Designing a minibinder for a bacterial response regulatory domain

A helical phenylalanine, with a leucine and a methionine nearby, marks the binding site on the target, a bacterial response regulatory domain-containing protein. Charged side chains border this nonpolar patch, and a loop beside it offers backbone for hydrogen bonding.

Target sequence: MHILLVCDDAERGELFAQALKYADALITMCASPDEANAVMERLRANVLVVELRTAHDRARFIAAVRALPSERGGHVPALVLTGSHDDDEALRAAGFQLHLTMPVRAVELCDAVAMLAREPAAWPRL

Starting binder, 76 residues: RRRDLSATARIVRRRGRMYDLEVELLDDGRRYSALAAYSEEEDSYLALVRPEDDDDDDAYIITISREDVEEVEDEE

A model of the two together, with the target as the first chain:
């Protein structure tokens, strides 16, 4: 299983990567949406884990991903991590399959990622 | 309903732009080791908190306000 971790801060990304170490996965860390887009041209991840600071950046990134054709990763399942009180319905409508709000258990994060990676076609895209 | 996990902490050691913290969760009063990153924008620490007496898969990622983090003067 290959996880693409998209985070706009290297130090926060390292924390999430450490929490994901028990997912039995290869993790590629991207420090920006632009870097993630470049990596996706060369690499097919099984799941995206996205932690971006602003709703604008989250929406912009996932819209760009969903505009890709299926063979380029346009349907790749995506999990978004946010702080408290973000709009779950808006995130799902934007194209994320699963939304987790901090605080989050490492096992919960790993289980969610494994579930998404295993059944990508079972999750609707909008 | 979601809840914020309330915690206080002290800085044990700096690791470049990251920190080792000792975290006390208010729910149980127990102390935990954590690796953390500071966010100037939110004036808070994002911390990966690992319970010492449990399996490794009980770790949490939480946010701790800077005002709840005690800076030890000149660490040793």
């Amino acid at each position: 299983m290959h996880i693409l971790l998209v985070c706009d801060d290297a130090e926060r990304g390292e924390l999430f990567a450490q929490a994901l170490k028990y997912a039995d996965a290869l993790i590629t860390m991207c420090a920006s949406p632009d870097e993630a887009n470049a990596v996706m041209e060369r690499l097919r991840a099984n799941v995206l884990v996205v932690e971006l600071r602003t709703a604008h950046d989250r929406a912009r990134f996932i819209a760009a991903v969903r505009a890709l054709p299926s063979e380029r990763g346009g349907h790749v399942p995506a999990l978004v991590l946010t702080g408290s009180h973000d709009d779950d319905e808006a995130l799902r409508a934007a194209g994320f399959q699963l939304h987790l709000t901090m605080p989050v258990r490492a096992v919960e994060l790993c289980d969610a990622v494994a579930m998404l990676a295993r059944e990508p076609a079972a999750w609707p895209r909008l | 309903r979601r809840r914020d996990l309330s915690a206080t902490a002290r800085i044990v050691r700096r690791r470049g732009r990251m920190y080792d913290l000792e975290v006390e969760l208010l729910d149980d009063g127990r102390r935990y080791s954590a690796l953390a990153a500071y966010s100037e924008e939110e004036d808070s620490y994002l911390a990966l908190v690992r319970p010492e007496d449990d399996d490794d898969d009980d770790a949490y990622i939480i946010t701790i306000s800077r005002e709840d983090v005690e800076e030890v003067e000149d660490e040793e």

In the starting design, binder Leu46 and Ile61 reach from strands 4 and 5 to target Phe16, while binder Ala59 and Ile61 form backbone hydrogen bonds with target Ala106 and Val104. This design is the current lead until a variant improves on it. Binding has not been measured; every structure and effect here is a computer prediction.

1. What do Arg2Glu, Arg17Asn, Ala36Lys and Arg50Ile do to the binder? Computed binding goes down sharply, and the model cannot place the variant reliably. In the current lead, binder loop residue Arg17 forms a salt bridge with target Glu11, which neutral asparagine cannot reproduce. That loss may contribute, but it cannot be separated from the other replacements.

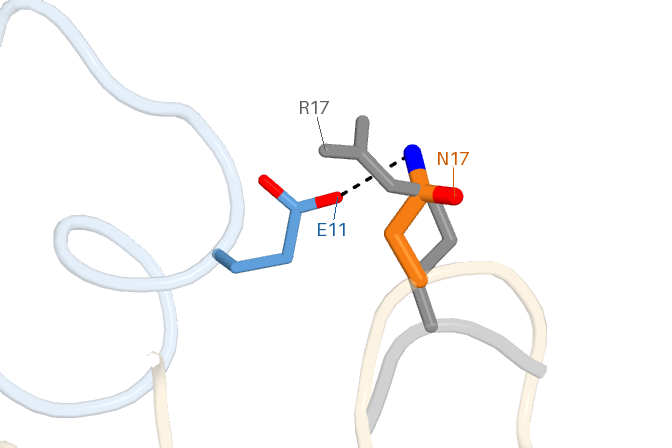
Arg17Asn beside target Glu11, with the old side chain gray, the new one orange and target residues blue. Only one of the repeated predictions is pictured each time, with dashes for its possible hydrogen bonds; the discussion ignores those that don't recur across predictions.

2. How does the binder fare with Ala37Gly and Glu41Lys? The pair is predicted to be very harmful, leaving no dependable binding arrangement. Glycine removes the strand 3 methyl group that rests against target Glu11. Lysine puts a positive charge where binder Glu41 pairs with target Arg53, so repulsion is another plausible cause.

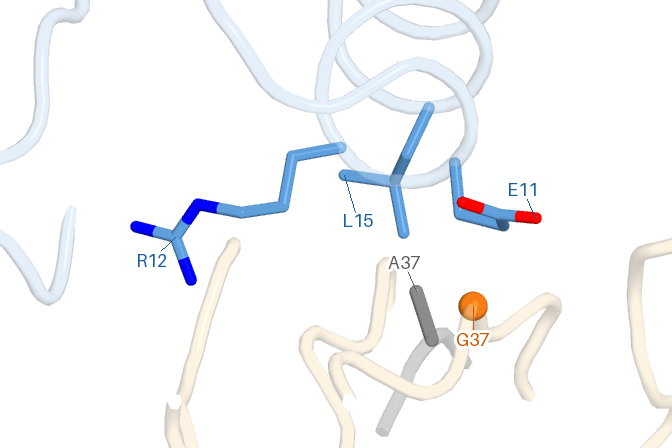
Ala37Gly with target Glu11, Arg12 and Leu15.

3. What follows from Leu48Gln with Ile61Met? This variant is predicted to bind more weakly. Binder Met61 keeps the backbone hydrogen bond and adds contact with target Leu15 and Met102, but binder Leu46 loses its hold on that methionine. On strand 4, polar Gln48 only grazes target Gln18, where leucine sits snugly. These losses may outweigh the longer reach at position 61.

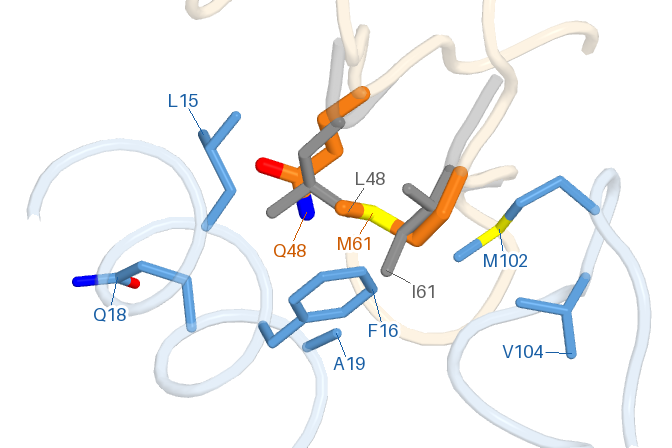
Ile61Met and Leu48Gln among target Leu15, Phe16, Gln18 and Met102.

4. What happens with Leu46Arg, Ala47Arg, Asp57Asn and Tyr60Phe? The binder is far less likely to bind, by the model, and its position is uncertain. Binder Leu46 normally nestles among target Arg12, Leu15, Phe16 and Met102. Burying a positive charge in this largely nonpolar spot, beside another arginine, is probably costly, although the other replacements may share the blame.

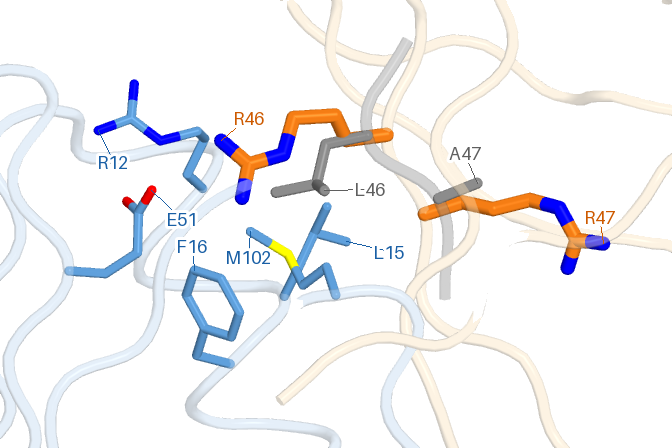
Leu46Arg and Ala47Arg, overlaid on the earlier design's pose, with target Arg12, Leu15, Phe16 and Met102.

5. What is the effect of Asp4Glu and Ile61Val? They are predicted to be harmless but bring no gain. The smaller binder Val61 still meets target Phe16 and Val104 and keeps its backbone hydrogen bond. It gives up target Ala19, which binder Leu48 picks up, perhaps compensating. Binder Glu4 merely brushes target Pro103, and neither replacement is kept.

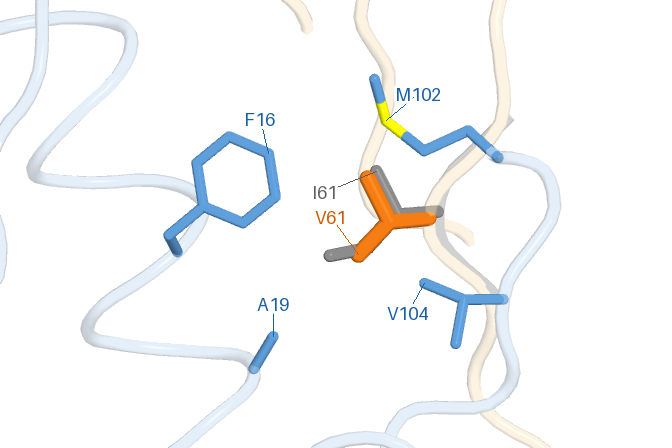
Ile61Val with target Phe16, Ala19, Met102 and Val104.

6. How do Leu5Ile, Glu41Phe, Leu48Gln and Ile62Ser compare with the current lead? The predicted effect is strongly negative, and no trustworthy complex emerges. In the current lead, binder Leu5 and Ile62 lie against target Pro103, and binder Leu48 against target Gln18. Polar side chains at 48 and 62 may weaken this packing, while binder Phe41 cannot form a salt bridge with target Arg53.

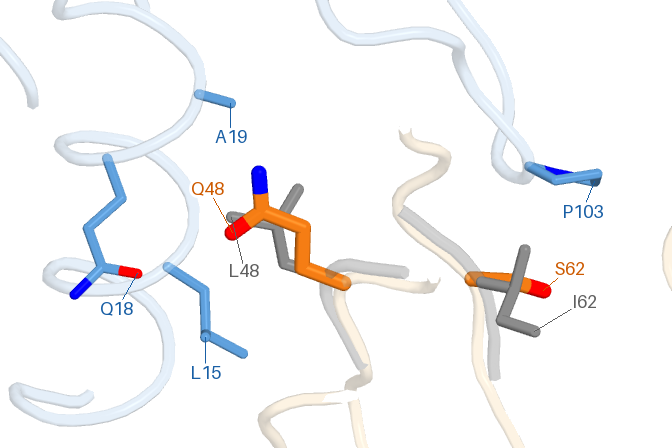
Leu48Gln and Ile62Ser with target Leu15, Gln18, Ala19 and Pro103.

7. What comes of Arg3Glu, Arg17Leu, Glu41Gly and Ile61Asp? Computed binding falls steeply, with no settled placement on the target. Aspartate at binder position 61 would press a charge against target Phe16, where isoleucine offers hydrocarbon. The binder side chains that pair with target Glu11 and Arg53 also disappear, so several causes are possible.

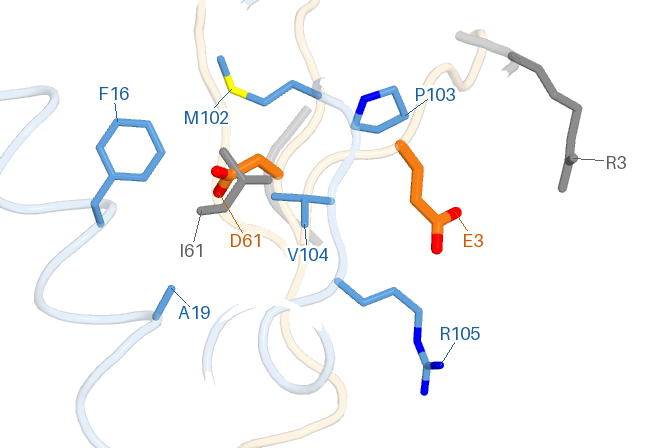
Ile61Asp and Arg3Glu, overlaid on the earlier design's pose, with target Phe16, Ala19, Pro103 and Val104.

8. How does the binder respond to Leu35Glu and Glu41Val? Predicted binding is about the same, and the current lead stays. On strand 3, binder position 35 trades packing against target Leu15 for a hydrogen bond to target Gln18. Binder Val41 leans on target Arg53 in place of the salt bridge, and binder Ile61 loses its packing against target Val104. Gains and losses appear to balance.

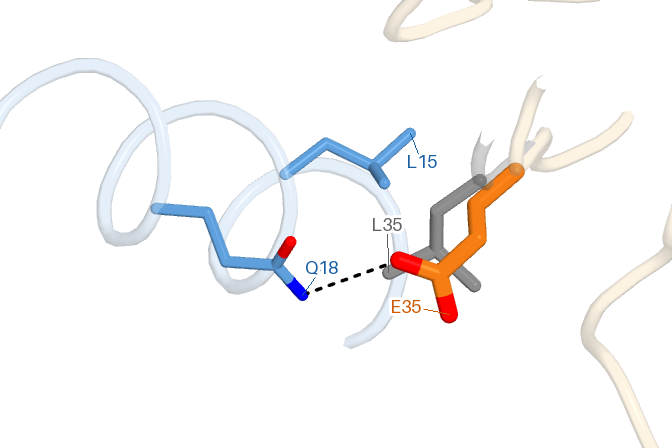
Leu35Glu beside target Leu15 and Gln18.

9. What do Arg17Asn, Ala37Glu, Glu42Tyr and Arg50Phe do together? The variant is predicted to bind much more weakly, and its contacts cannot be read with confidence. Binder Ala37 sits against target Glu11, so glutamate there could bring both crowding and repulsion. The salt bridge from binder Arg17 to the same target residue is removed too.

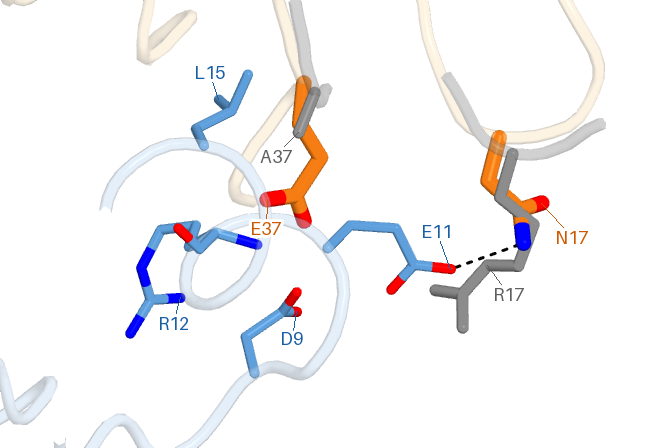
Ala37Glu and Arg17Asn with target Asp9, Glu11, Arg12 and Leu15.

10. What results from Met18Ile, Glu41Phe, Glu42Gln and Ala59Pro? The set is predicted to be very harmful. On strand 2, binder Ile18 retains target Glu11 but lacks methionine's reach to target Glu14 and Leu15. Binder Leu35 also loses that leucine, and binder Phe41 rests on target Arg53 and Thr54 without a salt bridge. Binder Pro59 keeps the backbone hydrogen bond and, along with binder Arg50, engages target Tyr22, apparently too little to compensate.

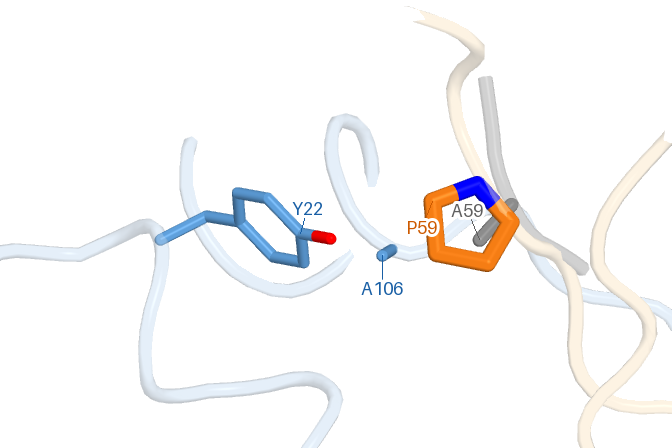
Ala59Pro beside target Tyr22 and Ala106.

11. Where do Arg2Leu, Leu5Ala, Arg50Trp and Asp57Val leave the binder? It is less likely to bind, by the model. Shortening binder loop residue Leu5 removes its contact with target Pro103, a possible reason. The other new side chains offer little in return: binder Leu2 and Trp50 find no lasting partner on the target, and binder Val57 only skims target Tyr22.

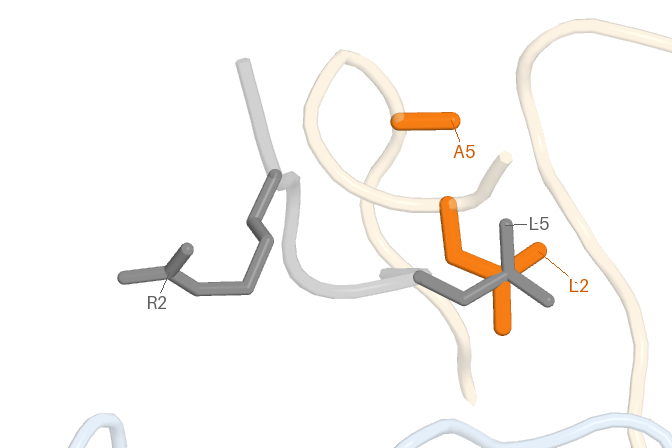
Arg2Leu and Leu5Ala, with the old binder overlaid on the new pose and no target residue near enough to draw.

12. What happens with Ser39Asp and Tyr60Met? Computed binding goes up, and this variant becomes the current lead. On strand 3, binder Ser39 hardly reaches target Arg53, whereas aspartate forms a salt bridge with it. Binder Met60 lies along target Arg105 as tyrosine does, while binder Ile61 loses packing against target Val104. The added charge pair is a plausible explanation, though neither replacement is tested alone.

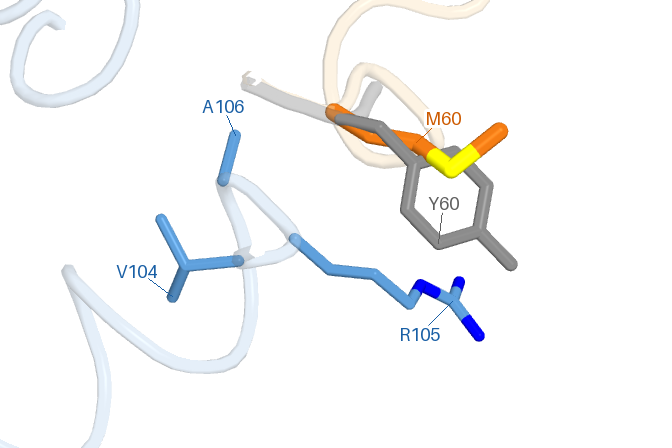
Tyr60Met with target Val104, Arg105 and Ala106.

13. What is the effect of Leu48Phe and Glu52Ala? Computed binding is essentially unchanged, so the pair is not carried forward. In the current lead, binder Leu48 only lightly touches target Leu15, Gln18 and Ala19. Phenylalanine presses against these and target Tyr22, and binder Asp57 gains a backbone hydrogen bond to target Arg105. Binder position 52 remains uninvolved. The contacts do not explain why no benefit follows.

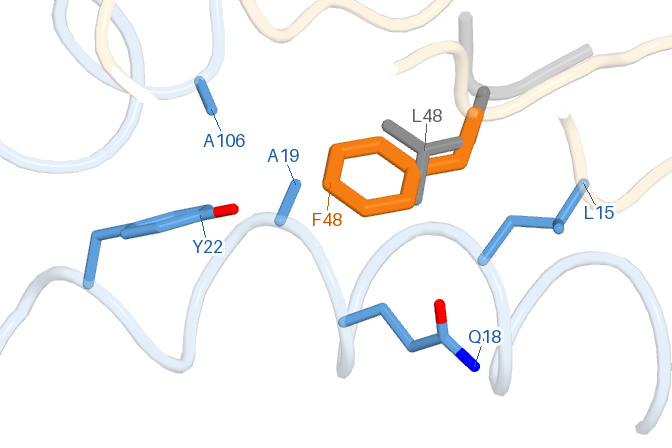
Leu48Phe among target Leu15, Gln18, Ala19, Tyr22 and Ala106.

14. How do Arg2His, Met18Thr, Asp58Gln and Ala59Arg fare? Their predicted effect is negative. Binder Thr18 falls short of target Leu15, binder Gln58 gives up the salt bridge to target Arg105, and binder Arg50 loses a hydrogen bond to target Gln18. Binder Arg59 gains contact with target Tyr22 and the backbone of target Gln18, but brings its positive charge near target Lys21. Lost contacts and repulsion could both contribute.

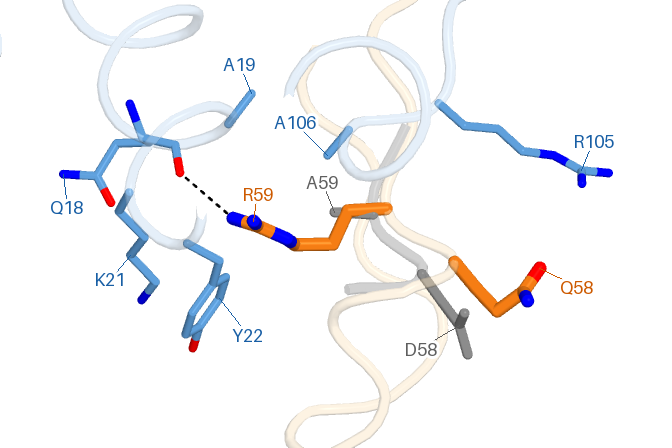
Ala59Arg and Asp58Gln with target Gln18, Lys21, Tyr22 and Arg105.

15. What follows from Ser33Arg, Ala47Met, Leu48Phe and Ile61Leu? The variant is predicted to bind more tightly and takes over as the current lead. Binder Leu61 keeps target Phe16 and the backbone hydrogen bond while extending to target Leu15, Ala19, Met102 and Val104. Binder Phe48 covers target Gln18, Ala19 and Ala106, whereas binder Arg33 and Met47 make little or no contact. Fuller packing seems to outweigh the lost links from binder Arg50 and Asp58 to target Gln18 and Arg105. Since Phe48 brings no gain in variant 13, Leu61 or the combination may be responsible.

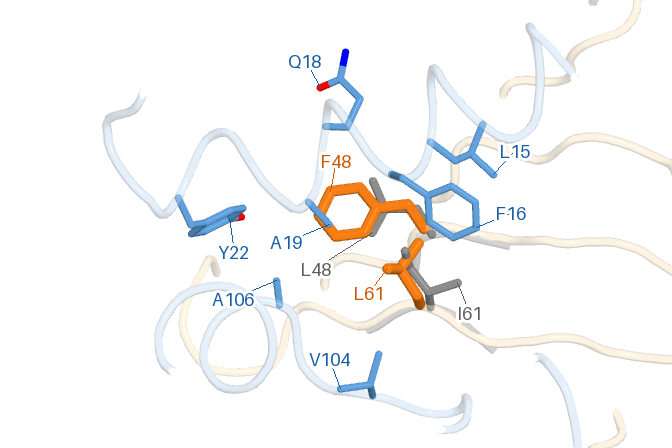
Ile61Leu and Leu48Phe among target Leu15, Phe16, Gln18, Ala19, Val104 and Ala106.

16. What do Leu35Ser and Ala36Gln do on strand 3? Computed binding goes down. Binder Ser35 only grazes target Leu15 and Gln18, and binder Gln36 touches that leucine as faintly as alanine does. Binder Ala37 does gain contact with target Arg12. Unlike glutamate in variant 8, serine gives up leucine's packing without supplying a hydrogen bond, which may explain the difference.

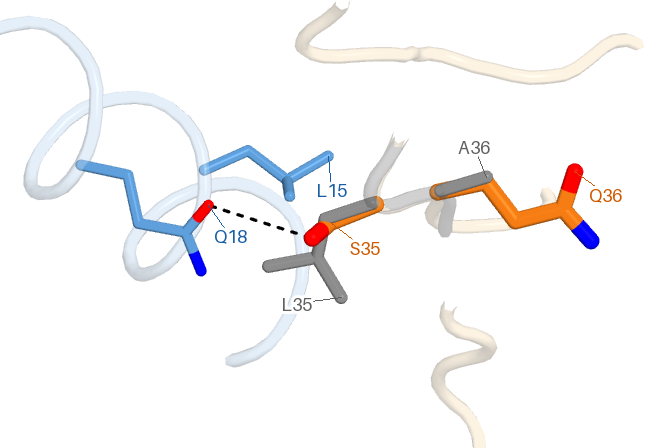
Leu35Ser and Ala36Gln beside target Leu15 and Gln18.

17. How does the binder respond to Arg17Lys and Glu42Trp? These loop replacements are predicted to be harmful. Binder Lys17 keeps the positive charge and touches target Glu11, but the salt bridge is gone, perhaps because lysine lacks arginine's reach and forked tip. Binder Trp42 settles against target Arg53, binder Leu5 meets target Pro103, and binder Asp39 pairs with target Arg12, seemingly without making up the loss.

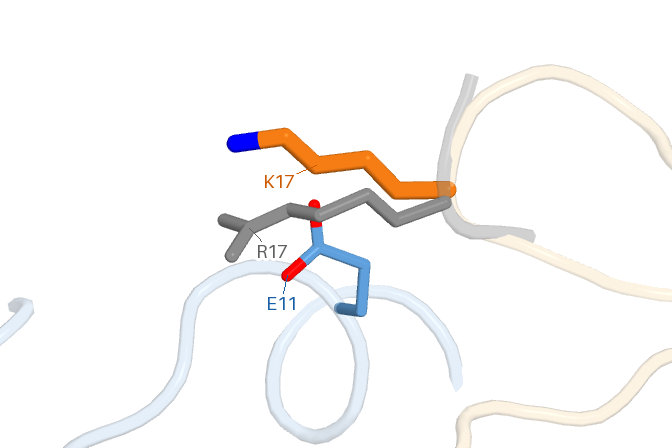
Arg17Lys beside target Glu11.

The best design overall is variant 15, which carries Ser33Arg, Ser39Asp, Ala47Met, Leu48Phe, Tyr60Met and Ile61Leu. It is predicted to bind more tightly than the starting design, and its interface is modelled with confidence.

Final sequence: RRRDLSATARIVRRRGRMYDLEVELLDDGRRYRALAAYDEEEDSYLMFVRPEDDDDDDAMLITISREDVEEVEDEE

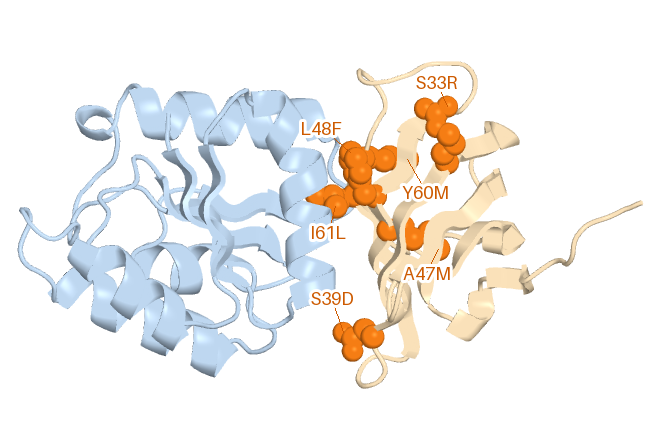
The whole final complex, with the target pale blue, the binder pale orange and side chains that differ from the start as orange spheres.

For this target, the predictions favor a nonpolar center: binder Leu46 and Leu61 over target Leu15, Phe16 and Met102, with binder Phe48 alongside on target Gln18 and Ala19. Valine appears tolerated at 61. The backbone at binder positions 59 and 61 bonds to target Ala106 and Val104, while binder Met60 and Ile62 cover target Arg105 and Pro103.

Around that center, the predictions favor a long nonpolar side chain at binder position 18, a small alanine at 37, and a residue at 35 that either packs or hydrogen bonds. They also favor matching charges: binder Arg17 for target Glu11, and binder Asp39 and Glu41 for target Arg53, although valine at 41 is tolerated in one variant.

The predictions argue against charge at binder positions 46 and 61, glutamine at 48, shorter side chains at 5 and 18, and like charges near target Glu11, Lys21 or Arg53. Because every variant combines replacements, each of these preferences remains an inference.